# Recognition of a phage head-tail connector protein by a helical minibinder

The target was a phage gp6-like head-tail connector protein from *Paracoccus*, and the binder was a helical miniprotein of 84 residues.

Target sequence: MRFTRSPITAAPVAFDDAKAHCRVLHDDEDLIIQRYLMAAAREVEAHCEIALTRQTISLGLDADPGETISLPVGPLAADALVTADGIPVDPLDIEGGRYPRLTLSDHSGGWVQITYEAGFGDTSNNVPDDLQLAVMEQVAHAYDHRADPDAKPGLTPAAARICARHRRVAL

Starting binder: STNEFKRRHPDIFEEIQERTGNRDALKELFKGWFIFKEMKKSGFSPEYKEELKEQLEKVAEYLDDEEILKKIEDLRQFVEEKFN

The predicted pose of the binder on its target:
């Protein structure tokens, strides 16, 4: 299922915590560490199929009238703003939680554009501690290997193990 | 199907999101939408009419985009005229 994410506006880990995890004591590399933090956040989000802090997810699909759709990114954000074809969706048609679902009660069939909010909350304080650690592990890994063209892509084993606890097991 | 509120400014939610990104404005407009939907379902209520007008004023308070502000004011005038 193809979807887009809005830009990260609130970091899922406090910058100072991420920097301390890299064991960096000076300020000369703050901009590049910040870029590593954003990249690490996206890697974790993609792997776990989650949003760490609140973000807007947009997707389009063909749907039958009244169909219930499994949304691709969770958890559903608190007080999430949800639209179908630009019209607010009735809260009774929204099943929240980690694996949110949406019932298209007013949809007459055919293509529908869905926009909704996902994330654990508005700031890093809302992001589960283990996911914050996964992000920090990724930042430190990127920082430690910043000059290595052969550095292994993807999540470290530690980060991947944490993400496995937050991802649906395919059956 | 689109109701009269939606038909006046069919892209207003998308416009606020895309041009401003102002979530507080969107949140207040969502509340206004559900008030309007309730009045259409359950019938006119002076309390709901005033609440809807207040929600539209709250939306405007979060915004400084002149085009969007004109659309919000048009919706307020529509509510006043529609539910007299």
């Amino acid at each position: 299922m193809r979807f887009t994410r809005s830009p990260i506006t609130a970091a899922p880990v406090a910058f100072d915590d991420a920097k301390a995890h890299c064991r960096v004591l000076h300020d000369d590399e703050d901009l590049i560490i910040q870029r590593y933090l954003m990249a690490a956040a996206r890697e974790v989000e993609a792997h776990c199929e989650i949003a760490l802090t609140r973000q807007t997810i947009s997707l389009g699909l063909d749907a039958d009238p009244g169909e219930t759709i499994s949304l691709p990114v969770g958890p559903l954000a608190a007080d999430a703003l949800v639209t179908a074809d630009g019209i607010p969706v009735d809260p009774l048609d929204i099943e929240g939680g980690r694996y949110p679902r949406l019932t298209l009660s007013d949809h007459s069939g055919g293509w529908v554009q869905i926009t909704y909010e996902a994330g654990f909350g508005d700031t890093s304080n809302n992001v589960p501690d283990d996911l914050q650690l996964a992000v920090m592990e990724q930042v430190a890994h990127a920082y430690d290997h910043r000059a290595d063209p052969d550095a292994k892509p993807g999540l470290t084993p530690a980060a991947a193990r944490i993400c496995a606890r937050h991802r649906r097991v395919a059956l | 199907s689109t109701n009269e509120f939606k038909r006046r400014h069919p892209d207003i939610f998308e416009e606020i999101q895309e041009r401003t990104g102002n979530r507080d404005a969107l949140k207040e407009l969502f509340k206004g939408w559900f008030i309007f939907k309730e009045m259409k379902k359950s019938g006119f209520s002076p309390e709901y009419k005033e609440e809807l007008k207040e929600q539209l004023e709250k939306v405007a308070e979060y915004l400084d985009d002149e085009e969007i502000l004109k659309k919000i004011e048009d919706l307020r005038q529509f509510v006043e005229e529609k539910f007299n």

The site centred on the target's stretch from Ala78 to Pro91, mostly loop, where nonpolar Leu81, Ile87 and Pro88 lay among acidic residues. The target's Arg54, Thr56, Thr115 and Glu117 completed the surface, which the binder faced with its first two helices.

All structures and binding effects described here were computed, and none was measured. Each step compared a mutation with the reference, meaning the best design up to that point.

## 1. K27F

K27F, in the binder's second helix, greatly reduced predicted binding. Lys27 had only grazed the target's Asp79 and Leu81, yet the variant could not be placed reliably on the target. A flexible, positive side chain may have suited the neighbourhood of Asp79 better than a rigid ring, although such light contacts did not establish the cause.

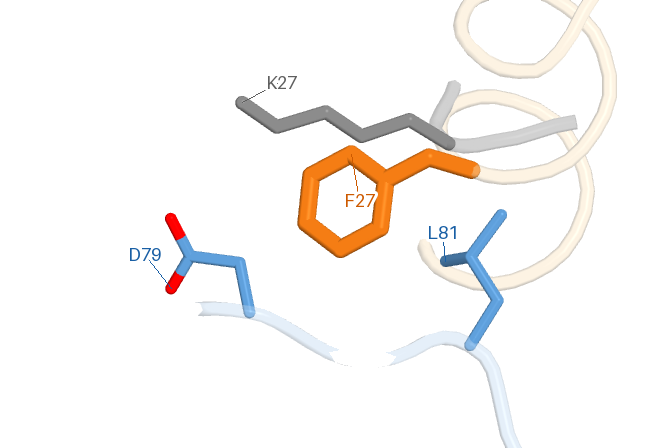
K27F near target Asp79 and Leu81, with the variant laid onto the earlier pose, the old side chain in gray, the new in orange and target residues in blue. These views use one predicted model apiece and draw its polar contacts as dashes; only those that persist from model to model count as bonds in the text.

## 2. R23W

R23W was predicted to be strongly deleterious. Arg23, in the second helix, had formed a salt bridge with the target's Glu117 and a hydrogen bond to the backbone of Asp79, while resting against Leu81 and the like-charged Arg54. With tryptophan, no dependable binding mode emerged, probably because a bulky, neutral indole could not reproduce those polar interactions.

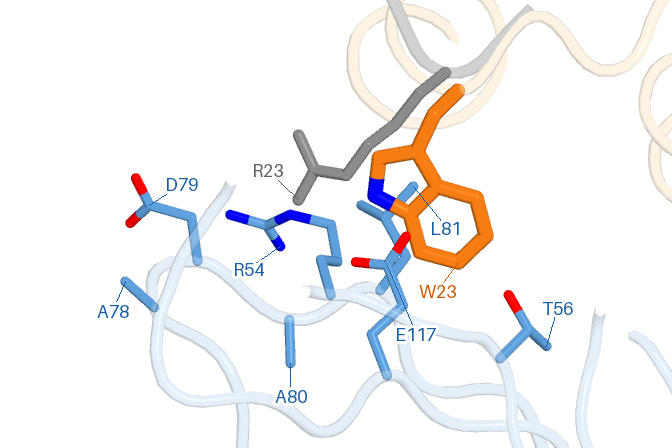
R23W laid onto the earlier pose, near target Arg54, Asp79, Leu81 and Glu117.

## 3. F83L

F83L gave a far better predicted binder and became the reference. Neither side chain made lasting contact with the target from this loop at the binder's C-terminus, but the interface shifted elsewhere. The binder's His9 now met target Pro88, and its Pro10 met Gly86 and Ile87. Meanwhile, binder Lys6, Phe13 and Phe34 lost contact with target Ile87, Pro88 and Val89, respectively. The benefit was presumably indirect, perhaps arising from a change in how the first helix settled.

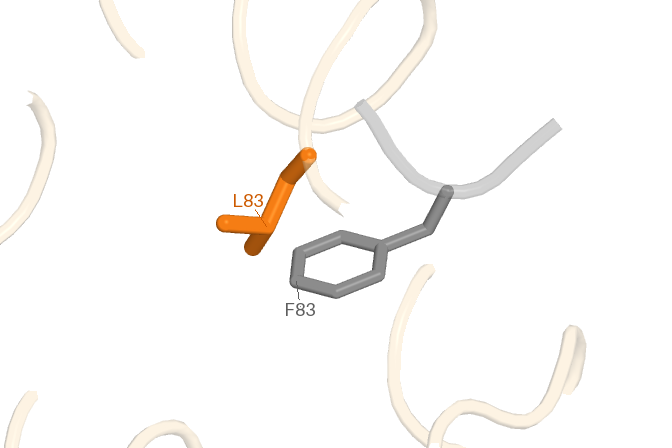
F83L, with the old binder laid onto the new pose and no target residue close enough to draw.

## 4. F30L

Predicted binding was sharply reduced by F30L. From the middle of the second helix, Phe30 had covered the target's Leu81, Val82, Thr83 and Pro88, whereas the leucine variant had no well-defined placement. Nonpolar character alone was apparently insufficient at this position.

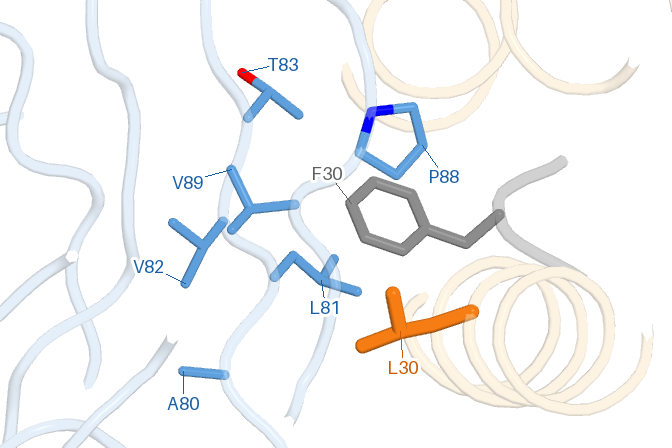
F30L beside target Leu81, Val82, Thr83 and Pro88.

## 5. W33V

W33V was predicted to weaken binding severely. Trp33, a turn further along the second helix, had lain against the target's Ile87 and Pro88, and without it the binder's orientation became uncertain. Aromatic faces stack well on proline rings, and valine was probably too short to supply an equivalent surface.

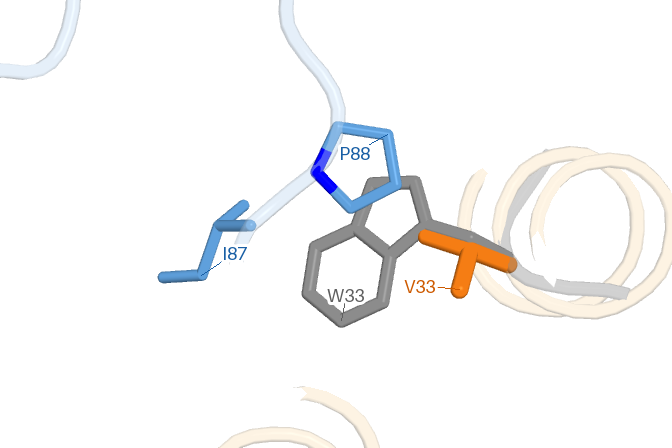
W33V laid onto the earlier pose, with target Ile87 and Pro88.

## 6. K37H

The K37H variant was a much poorer predicted binder. Lys37 of the second helix had formed a salt bridge with the target's Asp90, and its replacement left no convincing complex. Histidine, shorter and mostly uncharged at neutral pH, was likely a poor partner for the carboxylate.

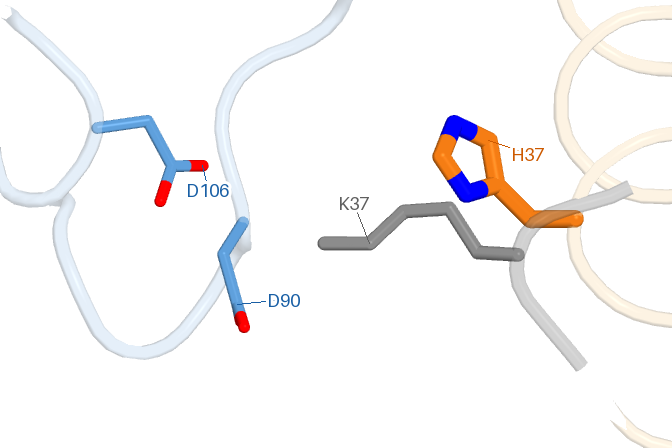
K37H with target Asp90 and Asp106.

## 7. P10A

P10A improved predicted binding and joined F83L in the reference. In the first helix, Pro10 had touched the target's Gly86 and Ile87, while Ala10 retained only Gly86, so added contact could not explain the gain. Alanine has the backbone NH that proline lacks and may have allowed a more regular helix, while remaining small enough to sit close to the target loop.

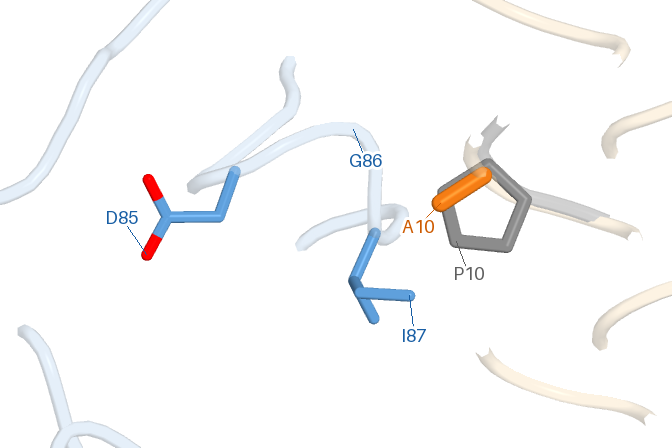
P10A opposite target Asp85, Gly86 and Ile87.

## 8. K82R

K82R was predicted to be neutral and was not retained. Neither lysine nor arginine engaged the target steadily from this position in the fourth helix. The result was consistent with an exchange that preserved charge away from the interface.

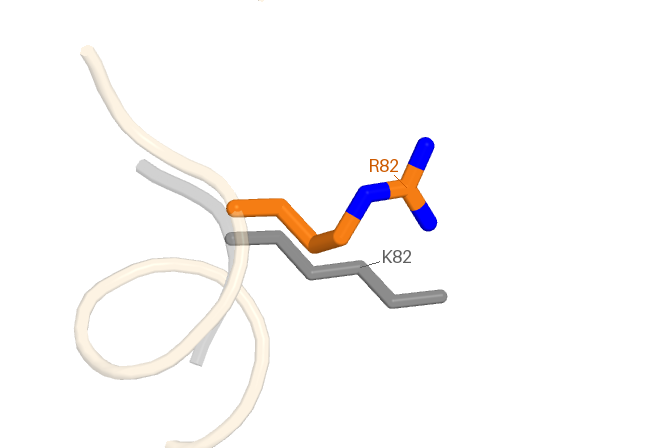
K82R, with no target residue near enough to be shown.

## 9. R23P

With R23P, predicted binding was greatly reduced. Binder Arg23 had linked the target's Glu117 side chain and Asp79 backbone, and the variant found no reliable position on the site. Proline could provide neither the charge nor the hydrogen bond donor, and it may also have disturbed the second helix.

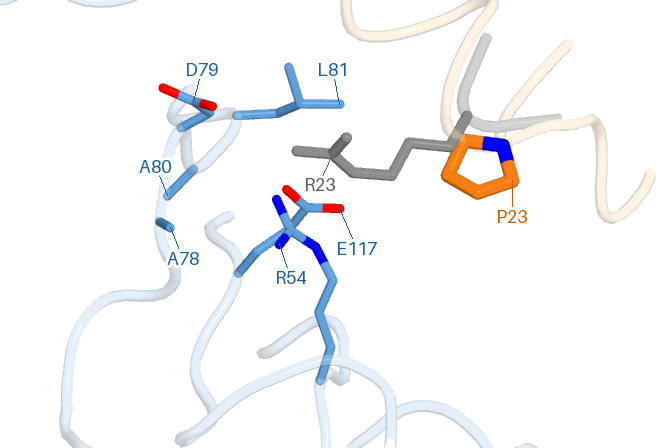
R23P near target Arg54, Asp79, Leu81 and Glu117.

## 10. F13S

F13S left predicted binding essentially unchanged, and the reference kept phenylalanine. Phe13 of the first helix had leaned on the target's Thr83, whereas Ser13 made a hydrogen bond to the backbone of target Gly86. The new polar interaction may have offset the lost packing.

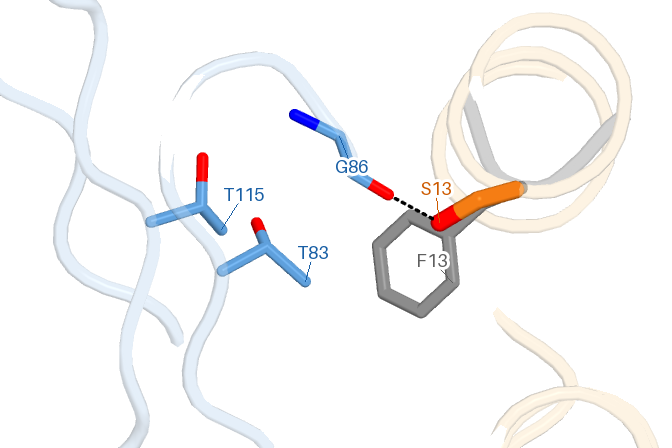
F13S with target Thr83, Gly86 and Thr115.

## 11. F30V

F30V was predicted to strengthen binding and was carried forward with P10A/F83L. Where the binder's Phe30 had spanned target Leu81, Val82, Thr83 and Pro88, Val30 touched only Pro88.

The contacts did not explain why valine helped when leucine had been so damaging. Valine's compact, β-branched shape may have fitted a space that also accepted a flat ring but not leucine's longer, forked side chain. The comparison was imperfect, however, because leucine had been tried before P10A was present.

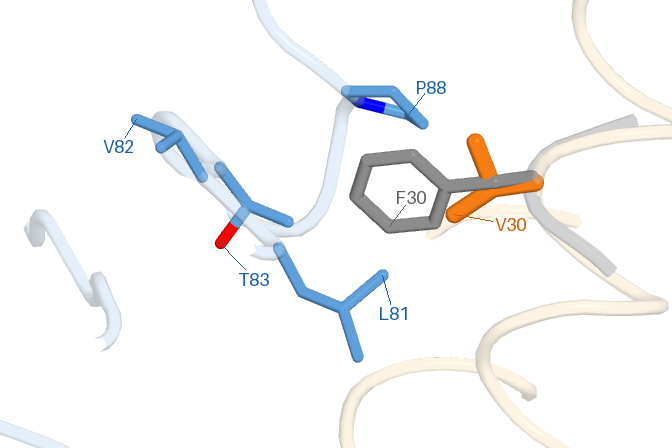
F30V beside target Leu81, Val82, Thr83 and Pro88.

## 12. H9W

H9W produced a far poorer predicted binder. Tryptophan preserved the contact that His9 of the first helix had made with the target's Pro88, but the neighbouring binder residue, Ala10, parted from target Gly86. The larger ring may have held this part of the helix away from the loop.

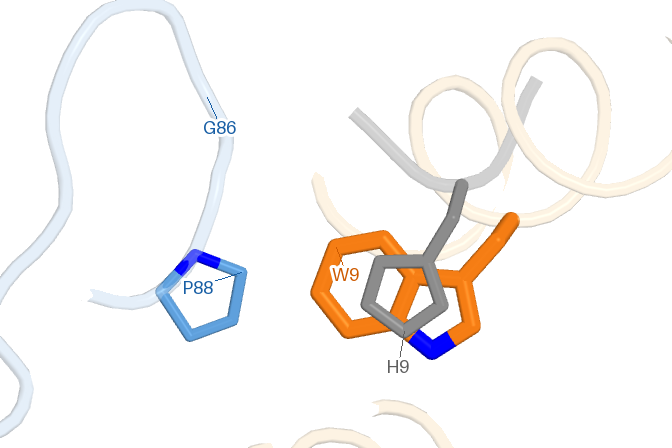
H9W next to target Gly86 and Pro88.

## 13. L26M

Predicted binding was about the same with L26M, so leucine stayed. Both side chains reached from the second helix to the target's Leu81. Their similar size and nonpolar character probably made them interchangeable there.

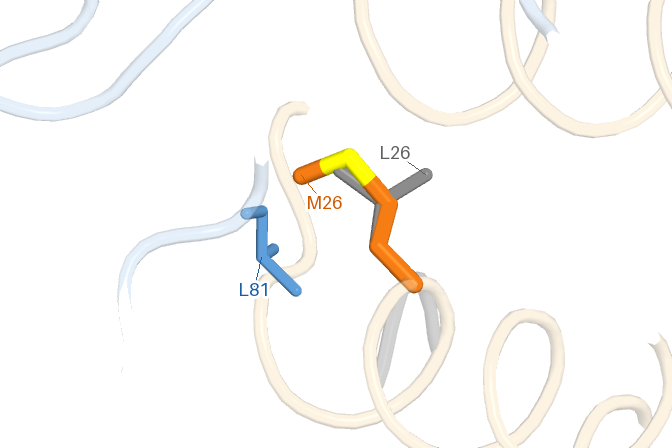
L26M with target Leu81.

## 14. E14I

E14I was predicted to be beneficial and entered the reference. Like the glutamate before it, Ile14 of the first helix lay against the target's Gly86, while elsewhere binder Phe34 lost contact with target Pro88. Isoleucine may have helped by covering the loop with a nonpolar surface and removing a negative charge near the target's Asp85.

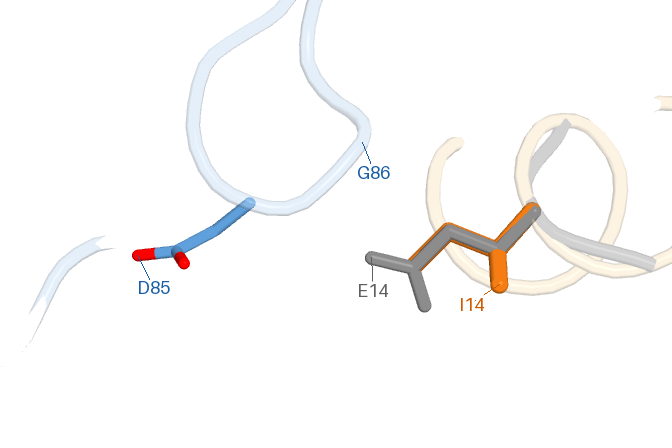
E14I opposite target Asp85 and Gly86.

## 15. R23E

R23E was predicted to weaken binding drastically. Binder Arg23 had still been paired with the target's Glu117 and bonded to the Asp79 backbone, and the glutamate variant yielded no trustworthy arrangement. Although a negative charge might have suited the nearby target Arg54, losing those interactions and facing acidic residues probably cost more.

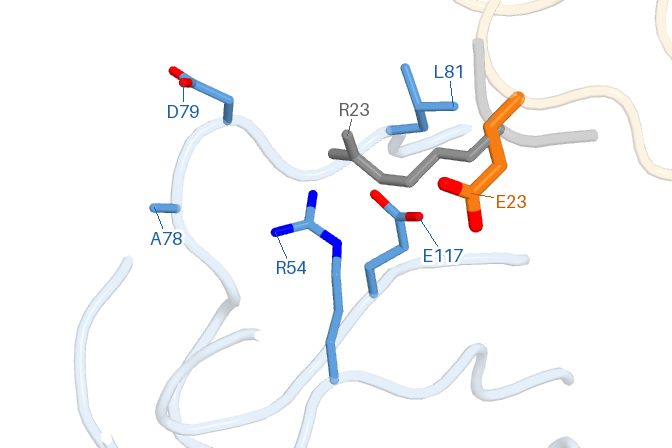
R23E among target Arg54, Asp79, Leu81 and Glu117.

## 16. F13G

F13G markedly reduced predicted binding and was not kept. Gly13 had no persistent contact to replace that of Phe13 with the target's Thr83. The binder's Gln17 also lost its hydrogen bond and packing with target Thr115, although binder Phe34 regained Pro88. Since serine had been tolerated in an earlier reference, loss of the ring alone seemed an insufficient explanation. Glycine offered no substitute interaction and may have loosened the first helix.

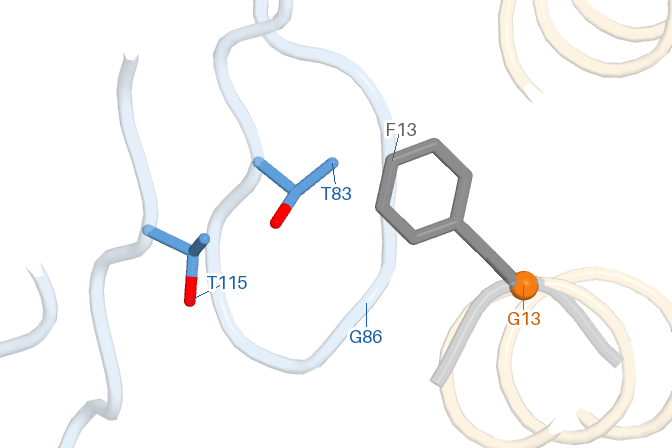
F13G with target Thr83, Gly86 and Thr115.

## The final design and the preferences of the site

The best design carried P10A/E14I/F30V/F83L. It was a far better predicted binder than the starting sequence, and its interface was modelled with confidence.

Final binder: STNEFKRRHADIFIEIQERTGNRDALKELVKGWFIFKEMKKSGFSPEYKEELKEQLEKVAEYLDDEEILKKIEDLRQFVEEKLN

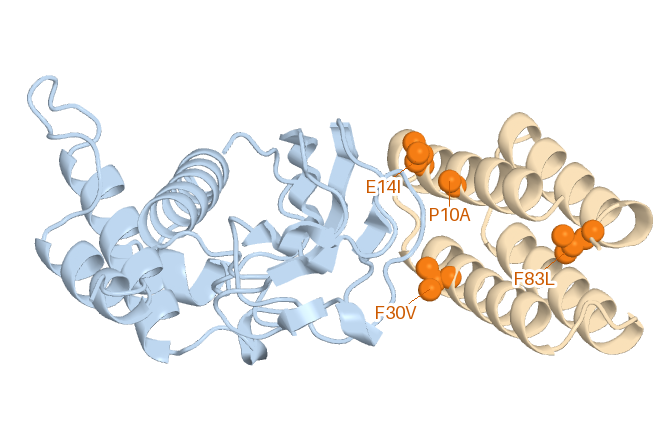
The whole final complex, with the target in pale blue, the binder in pale orange and the side chains of P10A/E14I/F30V/F83L as orange spheres.

On the binder's second helix, the predictions favored a polar anchor beside a largely nonpolar face. Arg23 engaged the target's Glu117 and Asp79 backbone, and aromatic, proline and acidic replacements all fared badly. Leucine or methionine served at position 26, against target Leu81. Around target Pro88, the preferred binder residues were a large aromatic at 33 and a compact valine at 30, where leucine was disfavored, while Phe34 met target Pro91. Lysine was preferred to phenylalanine at 27 and to histidine at 37, although the salt bridge from Lys37 was not among the final contacts.

On the first helix, the predictions favored a close approach to the target's Gly86, with a small, helix-forming alanine at 10 and a nonpolar isoleucine at 14. Binder His9 met target Pro88, and Gln17 bonded to target Thr115. Position 13 accepted either a ring for packing or a hydroxyl for hydrogen bonding, while glycine there and tryptophan at 9 were choices to avoid. Away from the interface, leucine was strongly favored over phenylalanine at binder position 83, suggesting that predicted binding also depended on how the rest of the binder supported these helices.